A minibinder against the putative acetyltransferase YwnH

YwnH is a bacterial protein annotated as a putative phosphinothricin acetyltransferase. The site considered here combined its N-terminal strand with two nearby loops and the adjoining helix, presenting exposed backbone, hydrophobic side chains and several charges. All the structures and binding outcomes described below were predicted by computation, not measured.

The target sequence: MIIREAKETDLPTIIEIYNAAVPTRKATADLKPISLESRREWFEKHDPEQYPIWVIAIEGRVVGWLSLQMFYGRVAYQKTAEVSLYIAPDYQGHGIGKLLVEYALERCPQLGISNLICIIFAHNQASICLFEKFGFQRWGYLPQIAALDDFLADVVILGKKVA

The starting binder, 89 residues long: GEVIVKMSEKDMVSIMASLFKKKKYEEVKDFLKDISETLSKKELTKVFSKAMKIKRANDAAAGGADENAAENARQVKKVEALHERLIAQ

Predicted complex (target, then binder):
């Protein structure tokens, strides 16, 4: 397996993996699939030296990705990054997410990032368990703030000081 | 740059067995090729043999006739042939 920075040519597969998570109501607050075109600007604004997108590939097939982005969009938070992690359905539950998280944690000092934040639905126990194994702790809990289909979901904020 | 990452034996076996269970035979071949670049022939055979043992146990537990059984068996033989080629080089 190879981890590398995402190229623009990876974006169709990145979006396909993301959209596979939408109907699960576990991983994303988007209620409908997103278009490739709506995400070109999102891709272009990632700075590989501060807020990278990394992919993990098997024989050139992208099977997962991790992105860092500025938390909350204000300059005071520029050393705090929000983590997004998505694994293709056929590859979930087999330690691929662990490889991407390890890789990201190893790179945070070089990126000038001091904190990582994960914003996770409380019912996504697999994701919570993964990040807790890496020493992420519960920094916040937001009851019933996400309206999903026919229920209100709680949100957990997991955080880790990385510098 | 690209960074080669190596999974644990347990995780490699788990992925391969899951892909077999889902009948994702092209993905099994891709995964087998990928891990062969970082494993010794002995390590590769150990992972493959363990995954095949789990696959056979899953097939036995499923019971009953599968209308695609002959095609699935042909695909599995192609995967086995790939393993033989990878350890022969």
């Amino acid at each position: 397996m190879i981890i590398r920075e995402a190229k623009e040519t990876d974006l169709p597969t990145i979006i396909e993996i993301y959209n596979a998570a939408v109907p699960t109501r576990k991983a994303t607050a988007d209620l409908k699939p997103i278009s490739l075109e709506s995400r070109r600007e999102w891709f272009e604004k990632h700075d590989p030296e501060q807020y990278p997108i990394w992919v993990i590939a098997i024989e050139g097939r992208v099977v997962g990705w991790l992105s860092l982005q500025m938390f909350y969009g204000r300059v005071a938070y520029q050393k705090t990054a929000e983590v997004s992690l998505y694994i293709a359905p056929d590859y979930q539950g087999h330690g691929i997410g662990k490889l991407l998280v390890e890789y990201a944690l190893e790179r945070c000092p070089q990126l000038g990032i001091s904190n990582l934040i994960c914003i996770i639905f409380a019912h996504n126990q697999a994701s919570i368990c993964l990040f807790e194994k890496f020493g992420f702790q519960r920094w916040g809990y937001l009851p019933q703030i996400a309206a999903l289909d026919d229920f209100l979901a709680d949100v957990v904020i997991l955080g880790k000081k990385v510098a | 740059g690209e960074v080669i990452v190596k999974m644990s034996e347990k995780d490699m076996v788990s992925i391969m067995a899951s892909l077999f269970k889902k009948k994702k035979y092209e993905e099994v071949k891709d995964f087998l090729k990928d891990i062969s670049e970082t494993l010794s022939k002995k390590e590769l055979t150990k992972v493959f043999s363990k995954a095949m043992k789990i696959k056979r146990a899953n097939d036995a537990a499923a019971g009953g006739a599968d209308e695609n059984a002959a095609e699935n068996a042909r695909q599995v033989k192609k995967v086995e042939a790939l393993h033989e080629r990878l350890i022969a080089q």

In the starting model, the binder's first strand paired with the target's, with binder V3 and V5 making backbone hydrogen bonds to target I3 and M1, respectively. The binder's first helix lay against the target loop carrying D90, Y91 and H94, and its second helix ran past target I58, E59 and R61. Each mutant was made from the best design available at that point, called the template, and was compared with it.

The mutation S18Y, in the binder's first helix, was computed to be strongly unfavorable. Serine had rested against target H94 and formed a hydrogen bond with it, whereas the mutant could not be placed reliably on the target. Tyrosine also has a hydroxyl, but carries it at the far end of a rigid ring, which probably demanded more room than this close approach allowed.

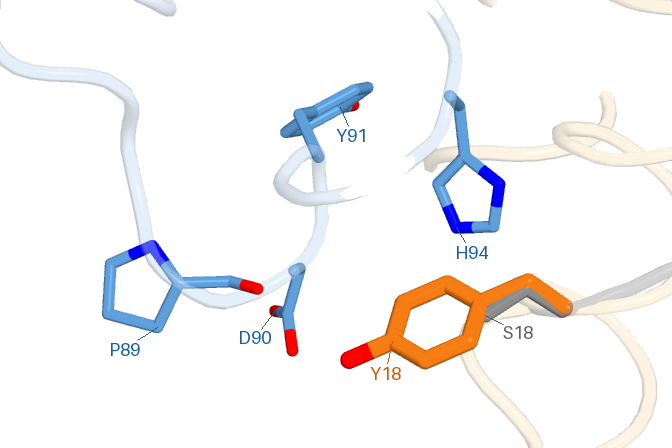
S18Y is overlaid on the template's pose, with the old side chain in gray, the new one in orange and target P89, D90, Y91 and H94 in blue. Here and below, any dashes link polar atoms that lie close in one sampled model; the text follows the consensus of the predictions, so the two can differ.

At the next position along the helix, L19Y was expected to hurt. Tyrosine kept the leucine's packing against target Y91 and added a hydrogen bond to it, while binder D34 gained one to the backbone of target E59. However, binder S18 lost its hydrogen bond to target H94, and binder F31 lost contact with target M1. Accommodating the ring may have cost more than the new bonds returned, and leucine was retained.

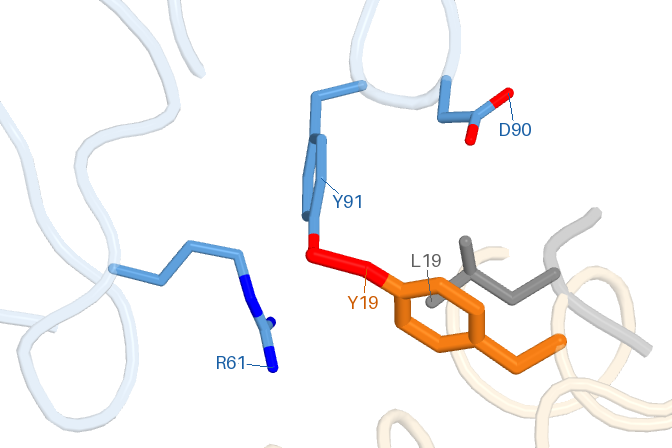
Binder mutation L19Y is shown beside target R61, D90 and Y91.

A heavily unfavorable result was computed for S14Y. Binder S14, one helical turn from S18, had also been hydrogen-bonded to target H94, and the tyrosine mutant had no dependable bound arrangement. Together, the two serine positions suggested that this face of the helix had little space for large side chains.

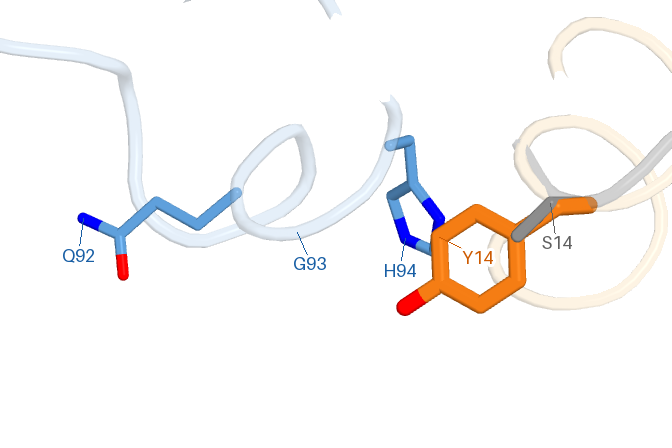
S14Y is superimposed on the template's pose near target Q92, G93 and H94.

K22R, toward the end of the first helix, was computed to be essentially neutral. Arginine preserved the lysine's salt bridge to target D90 and also packed against that residue. Elsewhere, binder S14 gained packing with target H94, and the backbone of binder D34 lost a hydrogen bond to target E59. Either positive side chain apparently served here, and the template kept its lysine.

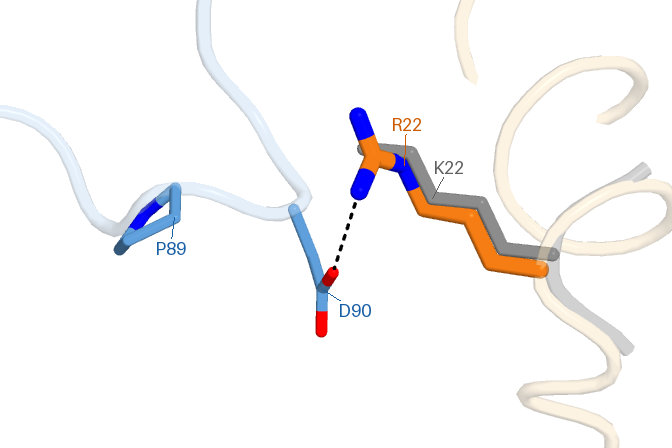
Binder mutation K22R appears with target P89 and D90.

The combination of K6Y and K33R was expected to hurt badly. Binder K6, in the loop after the first strand, had only grazed target L99, while K33 in the second helix had lain against target E59. No convincing complex emerged for the mutant. These modest contacts did not explain so large an effect, and neither mutation could be singled out.

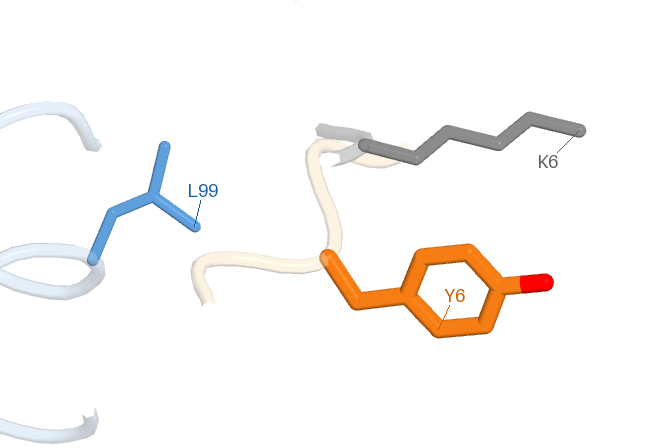
K6Y is overlaid on the template's pose next to target L99.

Made together in the second helix, E27H and E37H were computed to be favorable. Each glutamate had been close to another negative charge, binder E27 to target D90 and binder E37 to target E59. H27 kept the earlier packing against target Y91, extended it to target R61 and formed hydrogen bonds with both. H37 made a hydrogen bond to target E59. Histidine is mostly uncharged at neutral pH and can donate or accept hydrogen bonds, so the pair plausibly exchanged repulsion for attraction, although their separate contributions were unknown. This double mutant became the template.

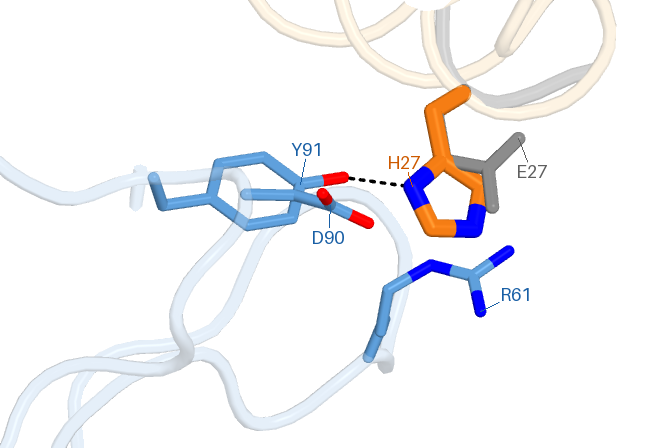
Binder mutation E27H is drawn among target R61, D90 and Y91.

For I15S with L19P, both in the first helix, the computed effect was sharply unfavorable. Binder I15 had packed against target Y91 and H94, and binder L19 against the same tyrosine. The mutant's position on the target was left uncertain. Serine offers little nonpolar surface to an aromatic ring, and proline interrupts a helix's backbone hydrogen bonding, so either or both could have been responsible.

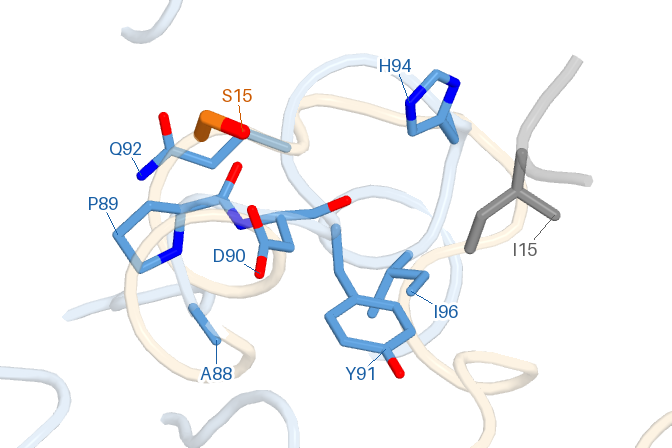
I15S is laid onto the template's pose beside the target segment containing D90, Y91, H94 and I96.

H37K was expected to help. The histidine's hydrogen bond to target E59 became a salt bridge, and the long, positively charged lysine probably complemented that carboxylate better. Binder I15 also gained contact with target I96, while binder F31 lost its packing against target M1 and the backbone of binder D34 lost its hydrogen bond to target E59. The new template carried H27 and K37.

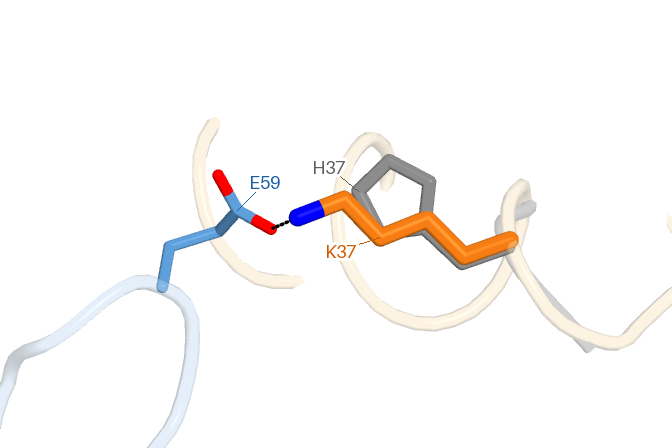
Binder mutation H37K is shown with target E59.

One turn earlier in the same helix, D34K was computed to be highly unfavorable. The aspartate had been near target E59, a like charge, but it had also made a hydrogen bond to the backbone of target M1 and packed against target I58. With lysine there, no trustworthy binding geometry was found. The short carboxylate's fit with the target backbone may have mattered more than the nearby repulsion, and lysine cannot accept a hydrogen bond in the same way.

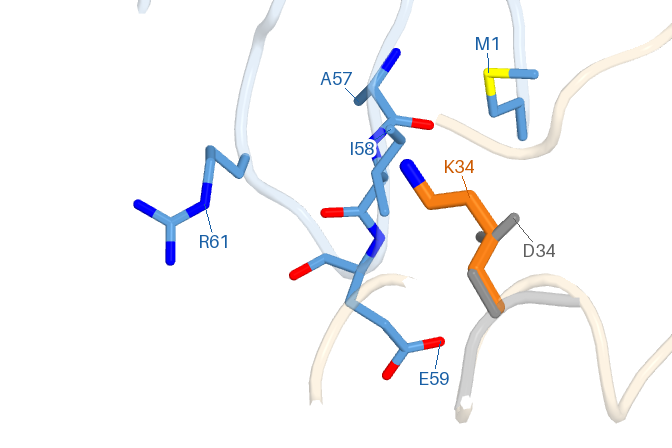
D34K is superimposed on the template's pose near target M1, A57, I58, E59 and R61.

The mutation H27R was expected to hurt considerably. Histidine had engaged target R61 and Y91 through both packing and hydrogen bonds, whereas arginine found no consistent partner and the binder shifted on the target. A longer, positive side chain may have been repelled by target R61, despite the acidic D90 nearby. H27 stayed in the template.

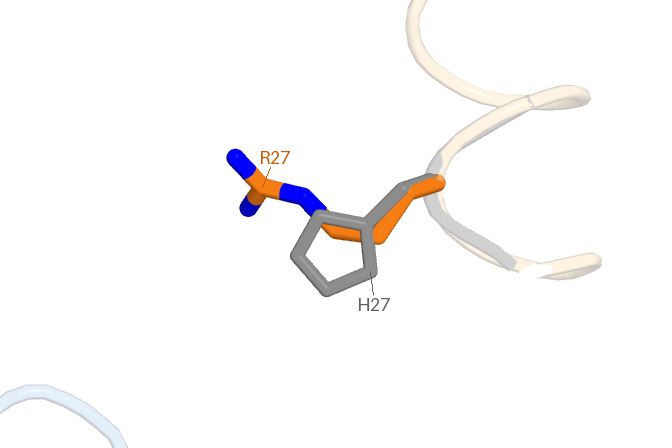
H27R is shown with the template laid onto the mutant's pose and no target residues drawn.

Pairing S14T in the first helix with D34Y in the second was computed to be very unfavorable. Threonine only brushed target H94, to which serine had been hydrogen-bonded. Tyrosine packed against target M1 and I58 but lacked the aspartate's hydrogen bond to the M1 backbone. Binder D11 also lost its packing against target H94, binder S18 its hydrogen bond to that histidine, and binder I15 its contact with target I96. Added bulk seemed to have loosened the first helix, though the effect could not be assigned to either mutation alone.

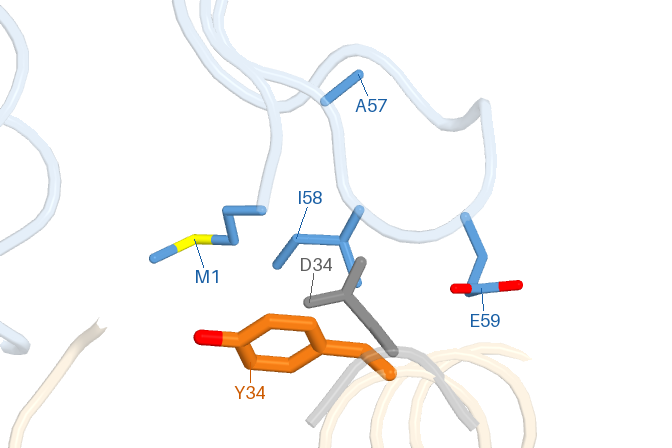
Binder mutation D34Y appears beside target M1, A57, I58 and E59.

K24H and H27W were jointly expected to hurt. At binder position 24, in the loop between the helices, histidine still touched target D90 but made a hydrogen bond in place of the salt bridge. Tryptophan at 27 packed against target R61, D90 and Y91 without the hydrogen bonds that histidine had made. The broader packing presumably did not compensate for the diminished polar interactions, and neither mutation was carried forward.

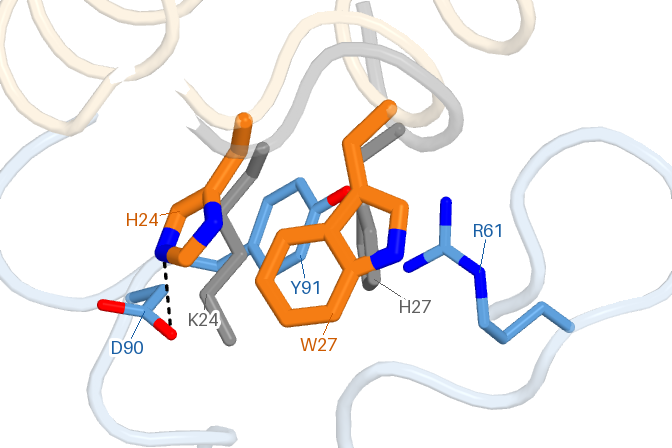
Binder mutations H27W and K24H are drawn with target R61, D90 and Y91.

The mutant carrying D11Y and I15L, both in the first helix, was computed to be strongly unfavorable. In the template, D11 had touched target H94, and I15 had lain against target Y91, H94 and I96. The mutant was modelled on a different surface, where Y11 formed hydrogen bonds with target H123 and the backbone of target D154, and both new side chains packed against target H123 and F151. These contacts replaced those at the original site and appeared to be a poor substitute.

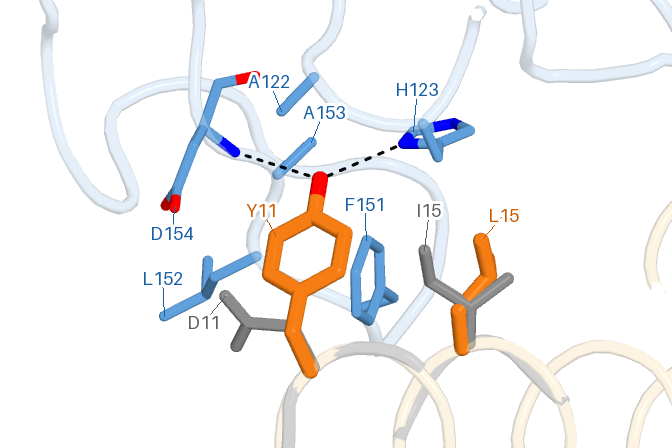
D11Y and I15L are shown with the template laid onto the mutant's pose, near target H123, F151, A153 and D154.

Reversing a charge in the binder loop with K24E was expected to hurt severely. Lysine had packed against target D90 and formed a salt bridge with it, and the glutamate mutant could not be positioned with any certainty. The likely cause was the replacement of an attractive pair with two neighboring carboxylates. The template was unchanged.

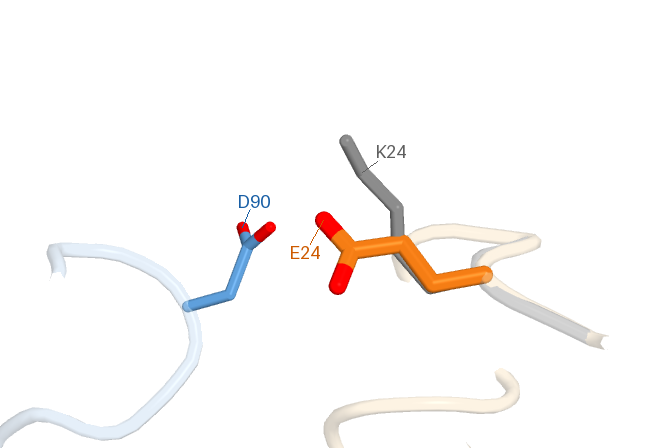
K24E is overlaid on the template's pose beside target D90.

On its own, I15L was computed to be favorable. Leucine kept the packing against target Y91 and H94, though not I96, and its backbone formed a hydrogen bond to H94. Binder M7 also came into contact with that histidine. Leucine branches farther from the backbone than isoleucine, which may have let the helix settle more comfortably against the loop. The mutation was kept, and its result pointed to D11Y as the damaging change in the earlier pair.

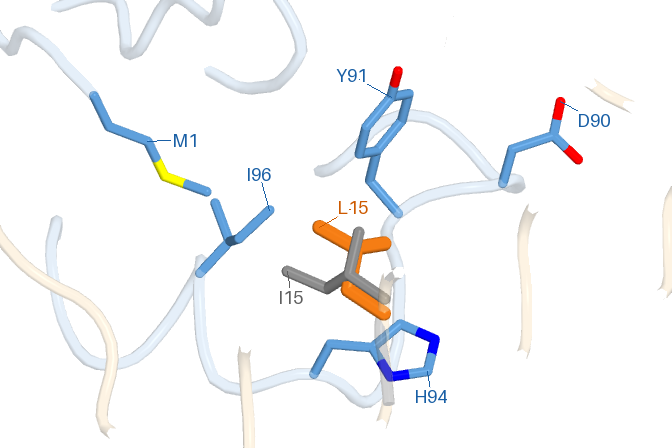
Binder mutation I15L is shown among target M1, D90, Y91, H94 and I96.

This mutant was the best design overall. It differed from the start by I15L, E27H and E37K, was computed to be far more favorable, and had a confidently predicted interface.

The final sequence: GEVIVKMSEKDMVSLMASLFKKKKYEHVKDFLKDISKTLSKKELTKVFSKAMKIKRANDAAAGGADENAAENARQVKKVEALHERLIAQ

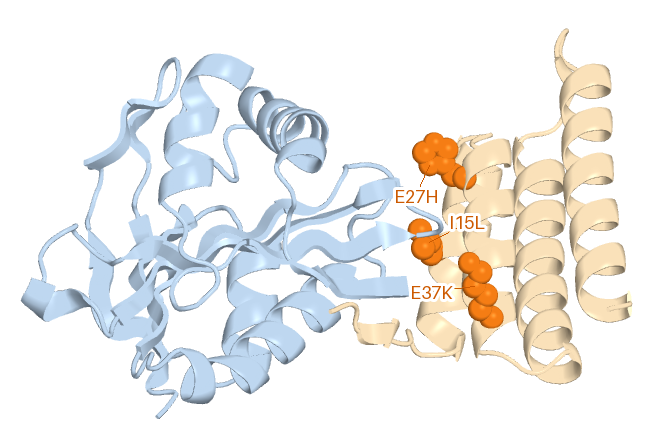
The whole final complex is shown with the target in pale blue, the binder in pale orange and the side chains that differ from the start as orange spheres.

The predictions favored a binder that combined strand pairing with a close fit around target Y91 and H94. Binder V3 and V5 supplied the pairing, although they were never varied. Along the first helix, the preferred residues were small hydrogen-bonding serines at 14 and 18 and leucines at 15 and 19 against the target's rings. Binder D11 lay against target H94 and formed a salt bridge with target K98 in the final model. Tyrosine was disfavored wherever it was tried on this helix, as was the combination of serine at 15 with proline at 19.

Around the target's charged residues, the predictions favored matching each position to its immediate neighbors. That meant lysine or arginine at binder 22 and lysine at 24 facing target D90, and lysine at binder 37 facing target E59, with glutamate to be avoided at 24 and probably at 37. Positive charge was not favored everywhere. Binder 27 did best as a histidine hydrogen-bonded to target R61 and Y91, and binder 34 as an aspartate hydrogen-bonded to the target backbone, and a long basic side chain at either position was expected to hurt greatly.